Antibody swaps against the glycine cleavage system H protein

Target, the glycine cleavage system H protein of Leptospira biflexa serovar Patoc: MADTQAKDGYYYTEKHEWVKVEGDVALIGITDFAQNALGDIVFIDLPKPGKQIKAKDSLGTIESVKAAEDLYSPISGEVVETNATLGSNPQAVNAEPFDTWMVKLKNIQTSELGGLLTAAQYKEYVSKLD

Starting Fv, with heavy chain (HC) and light chain (LC) each numbered sequentially: VH: QVQLQESGPGLVKPSETLSLTCTVSGFSPSSYRVHWVRQAPGKGLEWLGVILKDGSTEYNTPFTSRLTISVDTSKNQFSLKLSSVTAADTAVYYCARDEGGSLDHWGQGTLVTVSS VL: EIVLTQSPDFQSVTPKEKVTITCRASQSISKVLHWYQQKPDQSPKLLIKHASTLASGIPSRFSGSGSGTDFTLTINSLEAEDAATYYCQQRKQLPFTFGQGTKLEIK

Computed backbone of the complex, before any changes:
């Protein structure tokens, strides 16, 4: 079991997305477990700024050398920005999954965080998947 | 200028090992994935496999027991070996560079005929 | 394994016509589909990436569309040099597969 499977202060889905709230915005990415399962990431398709997102909506697609998987939003909000560095360096997600955000949402509903896993709960969830 | 060039013997006897080299220039072999694709005469394209930046490989299912793809970064060369060949392995063999999930540069291809 | 079925297999076409080629996947592949052009006695050449993005240097008369299982390559105002065989490829999952090809010939 890897020691750093989750970051405290982040919230998680069972589909291995994380959300980090910074002030009035939320940053969204995927976990170390997810990037490891995907393998080398070659392309990431993300939504346009201004798109309205509901919790569990598709945010885009992450392509690896093995497969392409859909990315889903943990919470509702409006896309304010996507991480521009991922166009030229999608492998940053493999290298630093918890430091490499993909989508930034505004107008979030923080009450929706209550339906997500904490770091401790996510670590427990992942440990049972082995 | 990105270039890939396949080379090897044009004729291989049945049951022997087909061995090809893909020499590359204009990019570092350690920085890109390279795929091998073949095309039997008059037929369509068939994906054979890929070698990743870290040297690991993925092969198409029918070839998992016979195919080896490798790289020698010091020589700017990728290699393909296909063992136990039959006439069904007669084809033009291509190497191609993977950029962002698509094959953006291809070699000219080399015809390999399997015949006694 | 994901099967890609192209239609038609062969089409005889007149210059300046609009030409449409389809590629149908046996299961959803999102937009993870690429198109290649292969002229006689040449290597394949990348035309369209991710269903709809033109590759570098490709004329704007080429376009692609689709998502899920149904994809279309369109050539607006066909040129004589577009006589070729066109292949779709999926990269959604291993093993990666190509369609059987669509050959266009000029009348």

Every structure and outcome here is predicted by computation, and none has been measured.

1. What does HC R33→I / LC V32→F do to the starting design? Result: The modelled interface improves, and this design becomes the template, the best so far on which further swaps are made. LC valine touched target E63 and A68, while the larger ring also reaches T61 and E69. HC isoleucine keeps the arginine's contact with target V65 but loses V42. The ring's broader coverage may help, though the swaps are not tested separately.

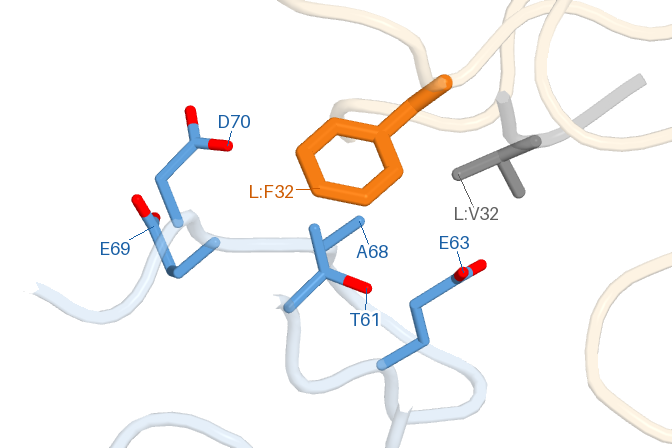
LC V32→F beside target T61, E63, A68 and E69, with the old side chain gray, the new one orange and target residues blue. Throughout, dashed lines are the polar contacts of just the one model drawn; some don't hold up in repeat predictions, and the text doesn't count them.

2. How does LC K31→R fare? Result: It scores below the template. Lysine had no stable partner, whereas arginine forms a salt bridge with target D45 and a hydrogen bond to T61. However, LC R91 loses its packing against target E63 and its hydrogen bond to the A67 backbone, which may outweigh those gains.

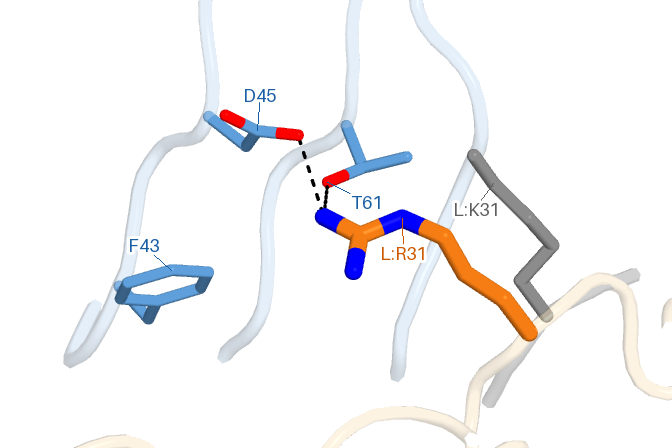
LC K31→R with target F43, D45 and T61.

3. What about HC S56→N / HC S102→A / LC K31→R / LC L94→E? Result: The set is predicted to be highly damaging. This time LC R31 pairs with target D70, and LC E94 makes a backbone hydrogen bond with target K66. Packing lost elsewhere may be the cost: HC I33 leaves target V65, HC E58 leaves target K66, and LC F32 leaves target E63.

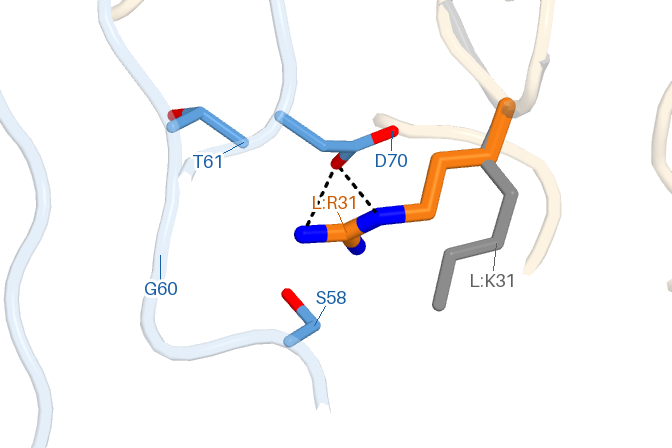
LC K31→R near target T61 and D70, with the old binder overlaid on the new pose.

4. What follows from HC D54→S / HC S56→N / LC I29→V / LC L94→E? Result: The modelled interface deteriorates sharply. HC S54 removes a negative charge near target D40, which should ease repulsion, and LC E94 stays against target K66. But LC R91 loses its salt bridge to target E63 and its hydrogen bond to the S64 backbone, a plausible source of the decline.

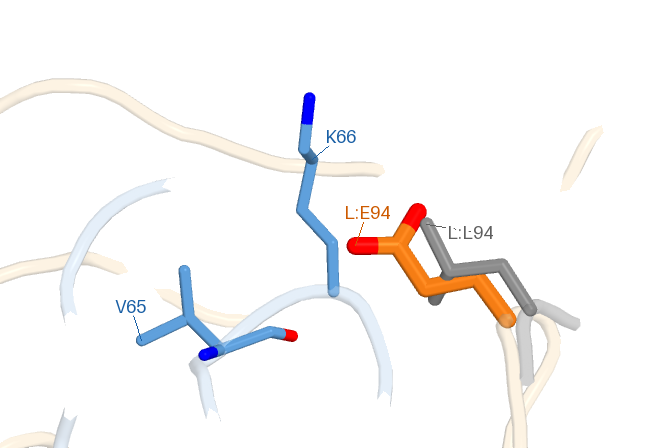
LC L94→E beside target V65 and K66.

5. How does HC I33→E / LC F32→Y / LC H50→S / LC F96→W compare? Result: The combination scores below the template. LC Y32 gains a hydrogen bond to target D70 but gives up T61 and E63. The short LC S50 loses the histidine's contacts with target F43 and E63, LC W96 no longer meets target K66, and charged HC E33 only grazes the nonpolar target V65. Any of these losses could contribute.

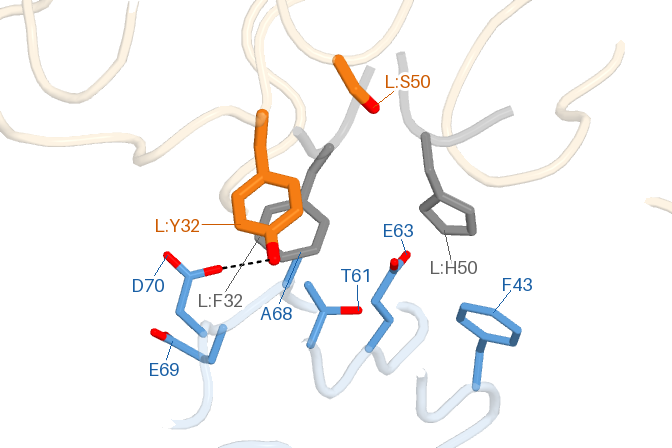
LC F32→Y / LC H50→S with target F43, T61, E63 and D70.

6. What happens with HC I33→R / HC D54→S / LC F32→V / LC L94→Q? Result: This design scores far below the template. Valine at LC 32 no longer reaches target T61 or E69, and LC Q94 merely brushes target V65 and K66. LC R91 also loses its salt bridge to target E63, so the damage may be spread over several sites.

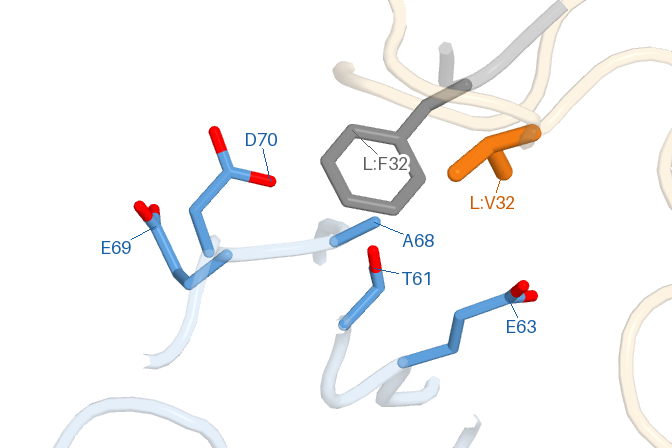
LC F32→V with target T61, E63, A68 and E69.

7. What does LC L94→E do alone? Result: On this template it is predicted to be highly damaging. Glutamate lies against target K66 as leucine did, without forming a salt bridge despite their opposite charges. HC E58 loses target K66 and LC R91 loses its salt bridge to target E63, suggesting that the swap unsettles other contacts.

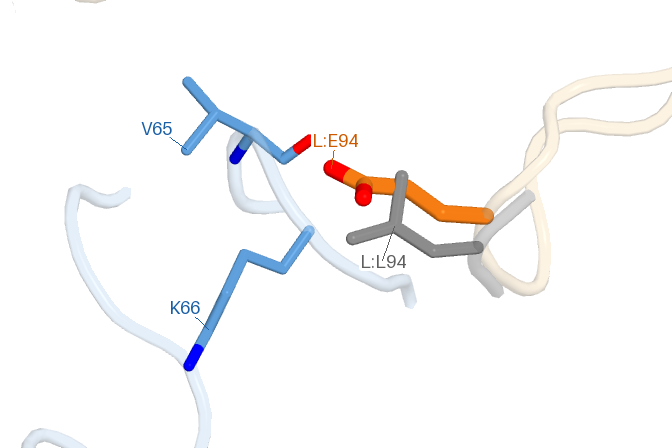
LC L94→E next to target V65 and K66.

8. Where does HC I33→R / HC K53→E lead? Result: The modelled interface deteriorates. Isoleucine rested on target V65, whereas arginine only skims target V42, and HC E53 loses the lysine's faint contacts with target D40 and Q91. LC H50 also stops packing against target F43 and E63. Looser packing is a possible explanation.

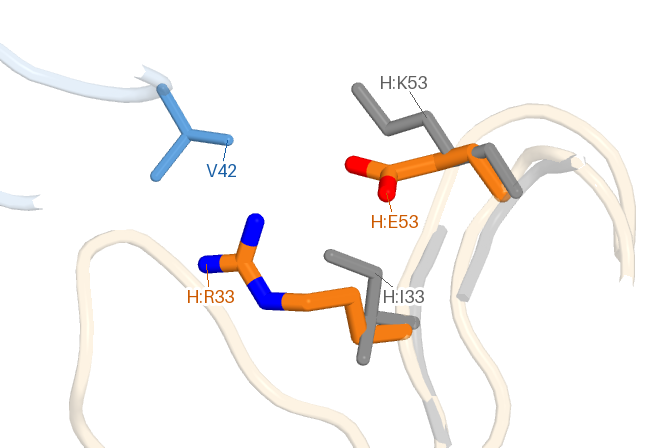
HC I33→R / HC K53→E near target V42, with the old binder overlaid on the new pose.

9. What comes of HC K53→E / HC D54→S / LC I29→V / LC K31→R? Result: The design scores slightly above the template and replaces it. LC R31 forms a salt bridge with target D45, and HC S54 removes the like charge near target D40. Neither HC E53 nor LC V29 has a stable target contact. Better charge matching may just offset LC H50's lost packing against target F43 and E63, but no single swap can be credited, and LC K31→R alone was damaging in trial 2.

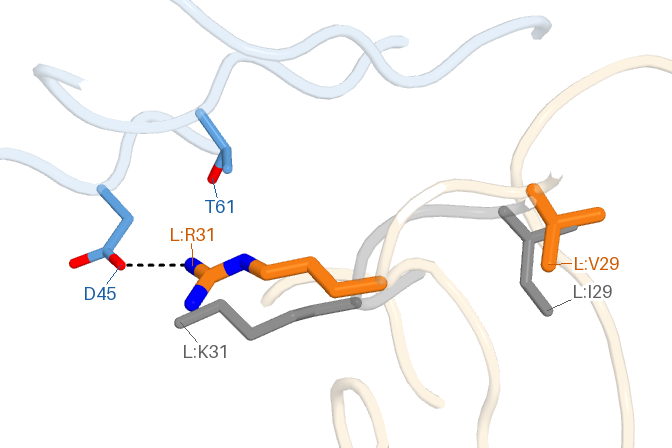
LC K31→R / LC I29→V with target D45 and T61.

10. How does the new template respond to HC I33→R / LC V29→I / LC F32→V / LC L94→Q? Result: These swaps are predicted to be damaging. Without its ring, LC 32 loses target T61, E69 and D70. LC Q94 trades the leucine's packing and backbone hydrogen bond with target K66 for a bond to the V65 backbone. HC R33 adds contact with target V65, apparently too little to compensate.

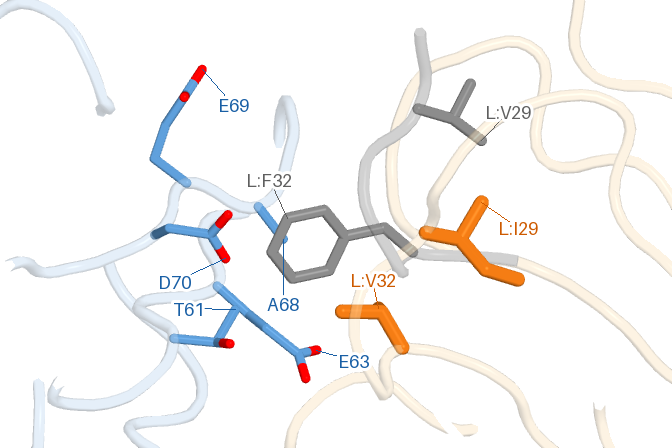
LC F32→V / LC V29→I with target T61, E63, A68, E69 and D70.

11. What is the effect of HC G101→R? Result: It scores below the template. Glycine hardly met the target, while arginine lies against target F43, forms a salt bridge with E63 and hydrogen bonds to the S64 and V65 backbone. Yet LC R91 loses its own bond to target S64, LC F96 loses target K66, and HC I33 loses target V42. The long side chain may displace existing contacts to make its own.

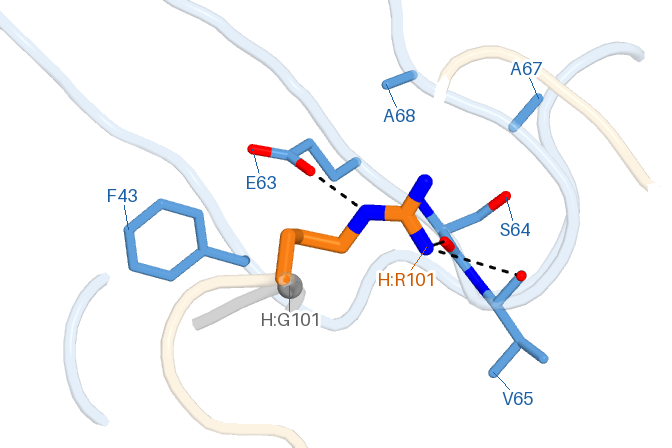
HC G101→R among target F43, E63, S64 and V65.

12. And LC F96→I? Result: The modelled interface deteriorates. Phenylalanine lay against target K66, but the smaller isoleucine finds no lasting partner, and LC F32 loses target D70. HC E58 gains a salt bridge to target K66, which seems not to make up for the missing ring.

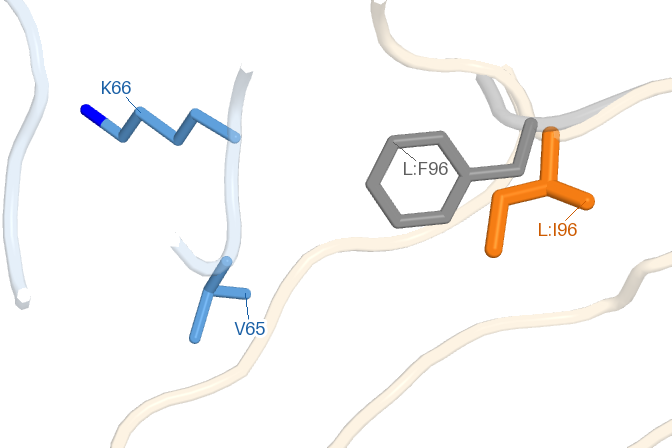
LC F96→I beside target V65 and K66.

13. What does LC L94→E do on the current template? Result: Here it is predicted to be advantageous, and it is carried forward. Glutamate keeps the leucine's packing and backbone hydrogen bond with target K66, so the contacts do not explain the gain. The same swap was highly damaging in trial 7, so its effect appears to depend on the swaps adopted in trial 9.

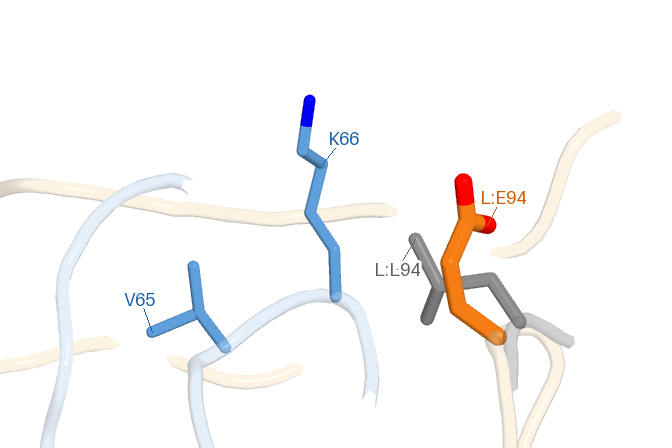
LC L94→E with target V65 and K66.

14. How does LC F32→V / LC L54→S fare? Result: The pair scores below the template. Valine retains target E63 and A68 but loses T61, E69 and D70, while HC S56 loses its hydrogen bond to target D40. LC 54 has no stable target contact before or after, making the lost ring the likelier cause.

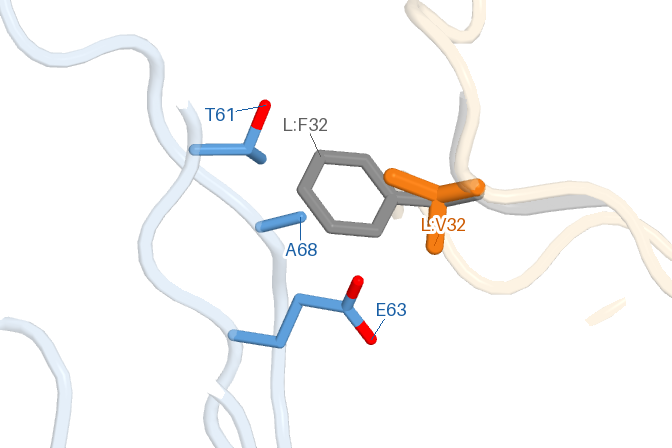
LC F32→V near target T61, E63 and A68, with the old binder overlaid on the new pose.

15. What about HC I33→R / HC S56→D / HC S102→A / LC F32→V? Result: The design scores far below the template. No reliable binding pose emerges, so its contacts are unknown. HC S56 had hydrogen bonded to target D40, which an aspartate might repel, and the LC F32 ring is gone too, but neither cause is isolated.

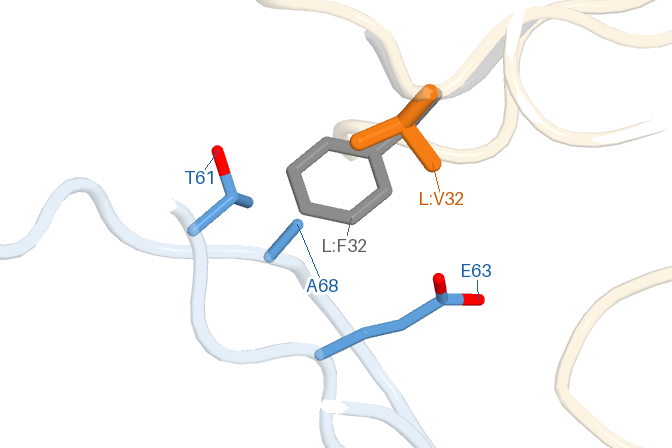
LC F32→V with target T61, E63 and A68, the old binder superimposed on the new pose.

16. What does LC E94→Y do? Result: It is predicted to be highly damaging. Glutamate sat against target K66 with a backbone hydrogen bond, whereas the tyrosine design cannot be placed on the target with confidence. The bulky ring may not fit there, though no contacts can confirm this.

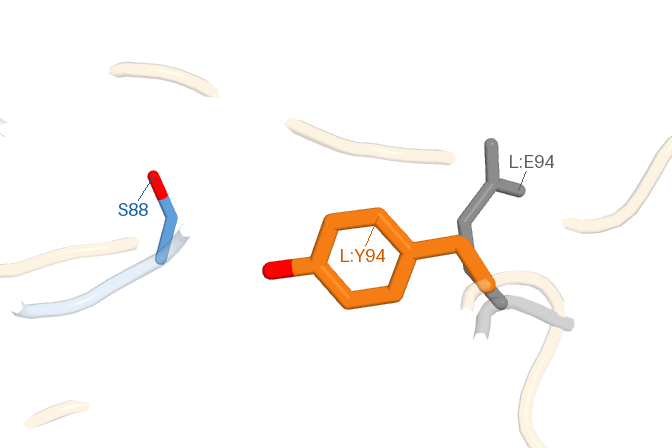
LC E94→Y and target S88, with the old binder overlaid on the new pose.

The best design comes from trial 13. It scores far above the start, has a confidently predicted interface, and carries HC R33→I / HC K53→E / HC D54→S / LC I29→V / LC K31→R / LC V32→F / LC L94→E.

Its sequence: VH: QVQLQESGPGLVKPSETLSLTCTVSGFSPSSYIVHWVRQAPGKGLEWLGVILESGSTEYNTPFTSRLTISVDTSKNQFSLKLSSVTAADTAVYYCARDEGGSLDHWGQGTLVTVSS VL: EIVLTQSPDFQSVTPKEKVTITCRASQSVSRFLHWYQQKPDQSPKLLIKHASTLASGIPSRFSGSGSGTDFTLTINSLEAEDAATYYCQQRKQEPFTFGQGTKLEIK

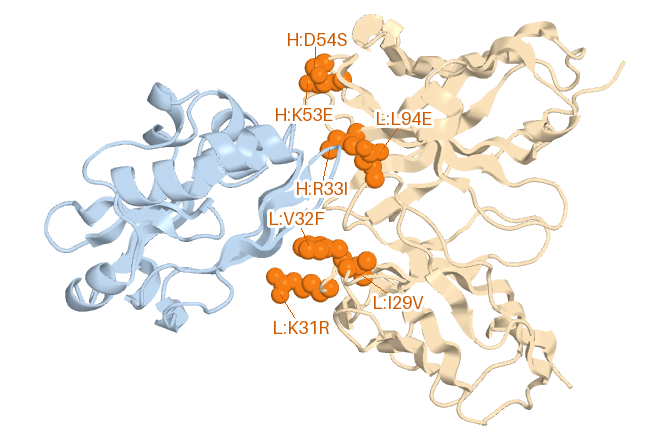
The final complex, with the target pale blue, the binder pale orange and side chains that differ from the start as orange spheres.

What does this target want from a binder? The predictions favor phenylalanine at LC 32, spread over target strand residues T61, E63 and A68 to D70, and another at LC 96, against target loop residues V65 and K66. They favor nonpolar HC I33, V50 and L52 around target V42 and V65, although HC 33 and LC 32 are only tested alongside other swaps, and HC 50 and 52 are never varied.

Polar side chains meet the target's acids: HC S56 at D40, LC H50 at E63, LC K92 at E69 and LC S30 at D70. LC R91, K92 and E94 hydrogen bond to the target backbone at S64, A68 and K66, respectively. LC 94 suits leucine or, depending on the surrounding swaps, glutamate.

The predictions argue against tyrosine at LC 94, smaller side chains at LC 32 or 96, and arginine at HC 101. They also caution against adding a salt bridge at the expense of existing contacts, especially those of LC R91.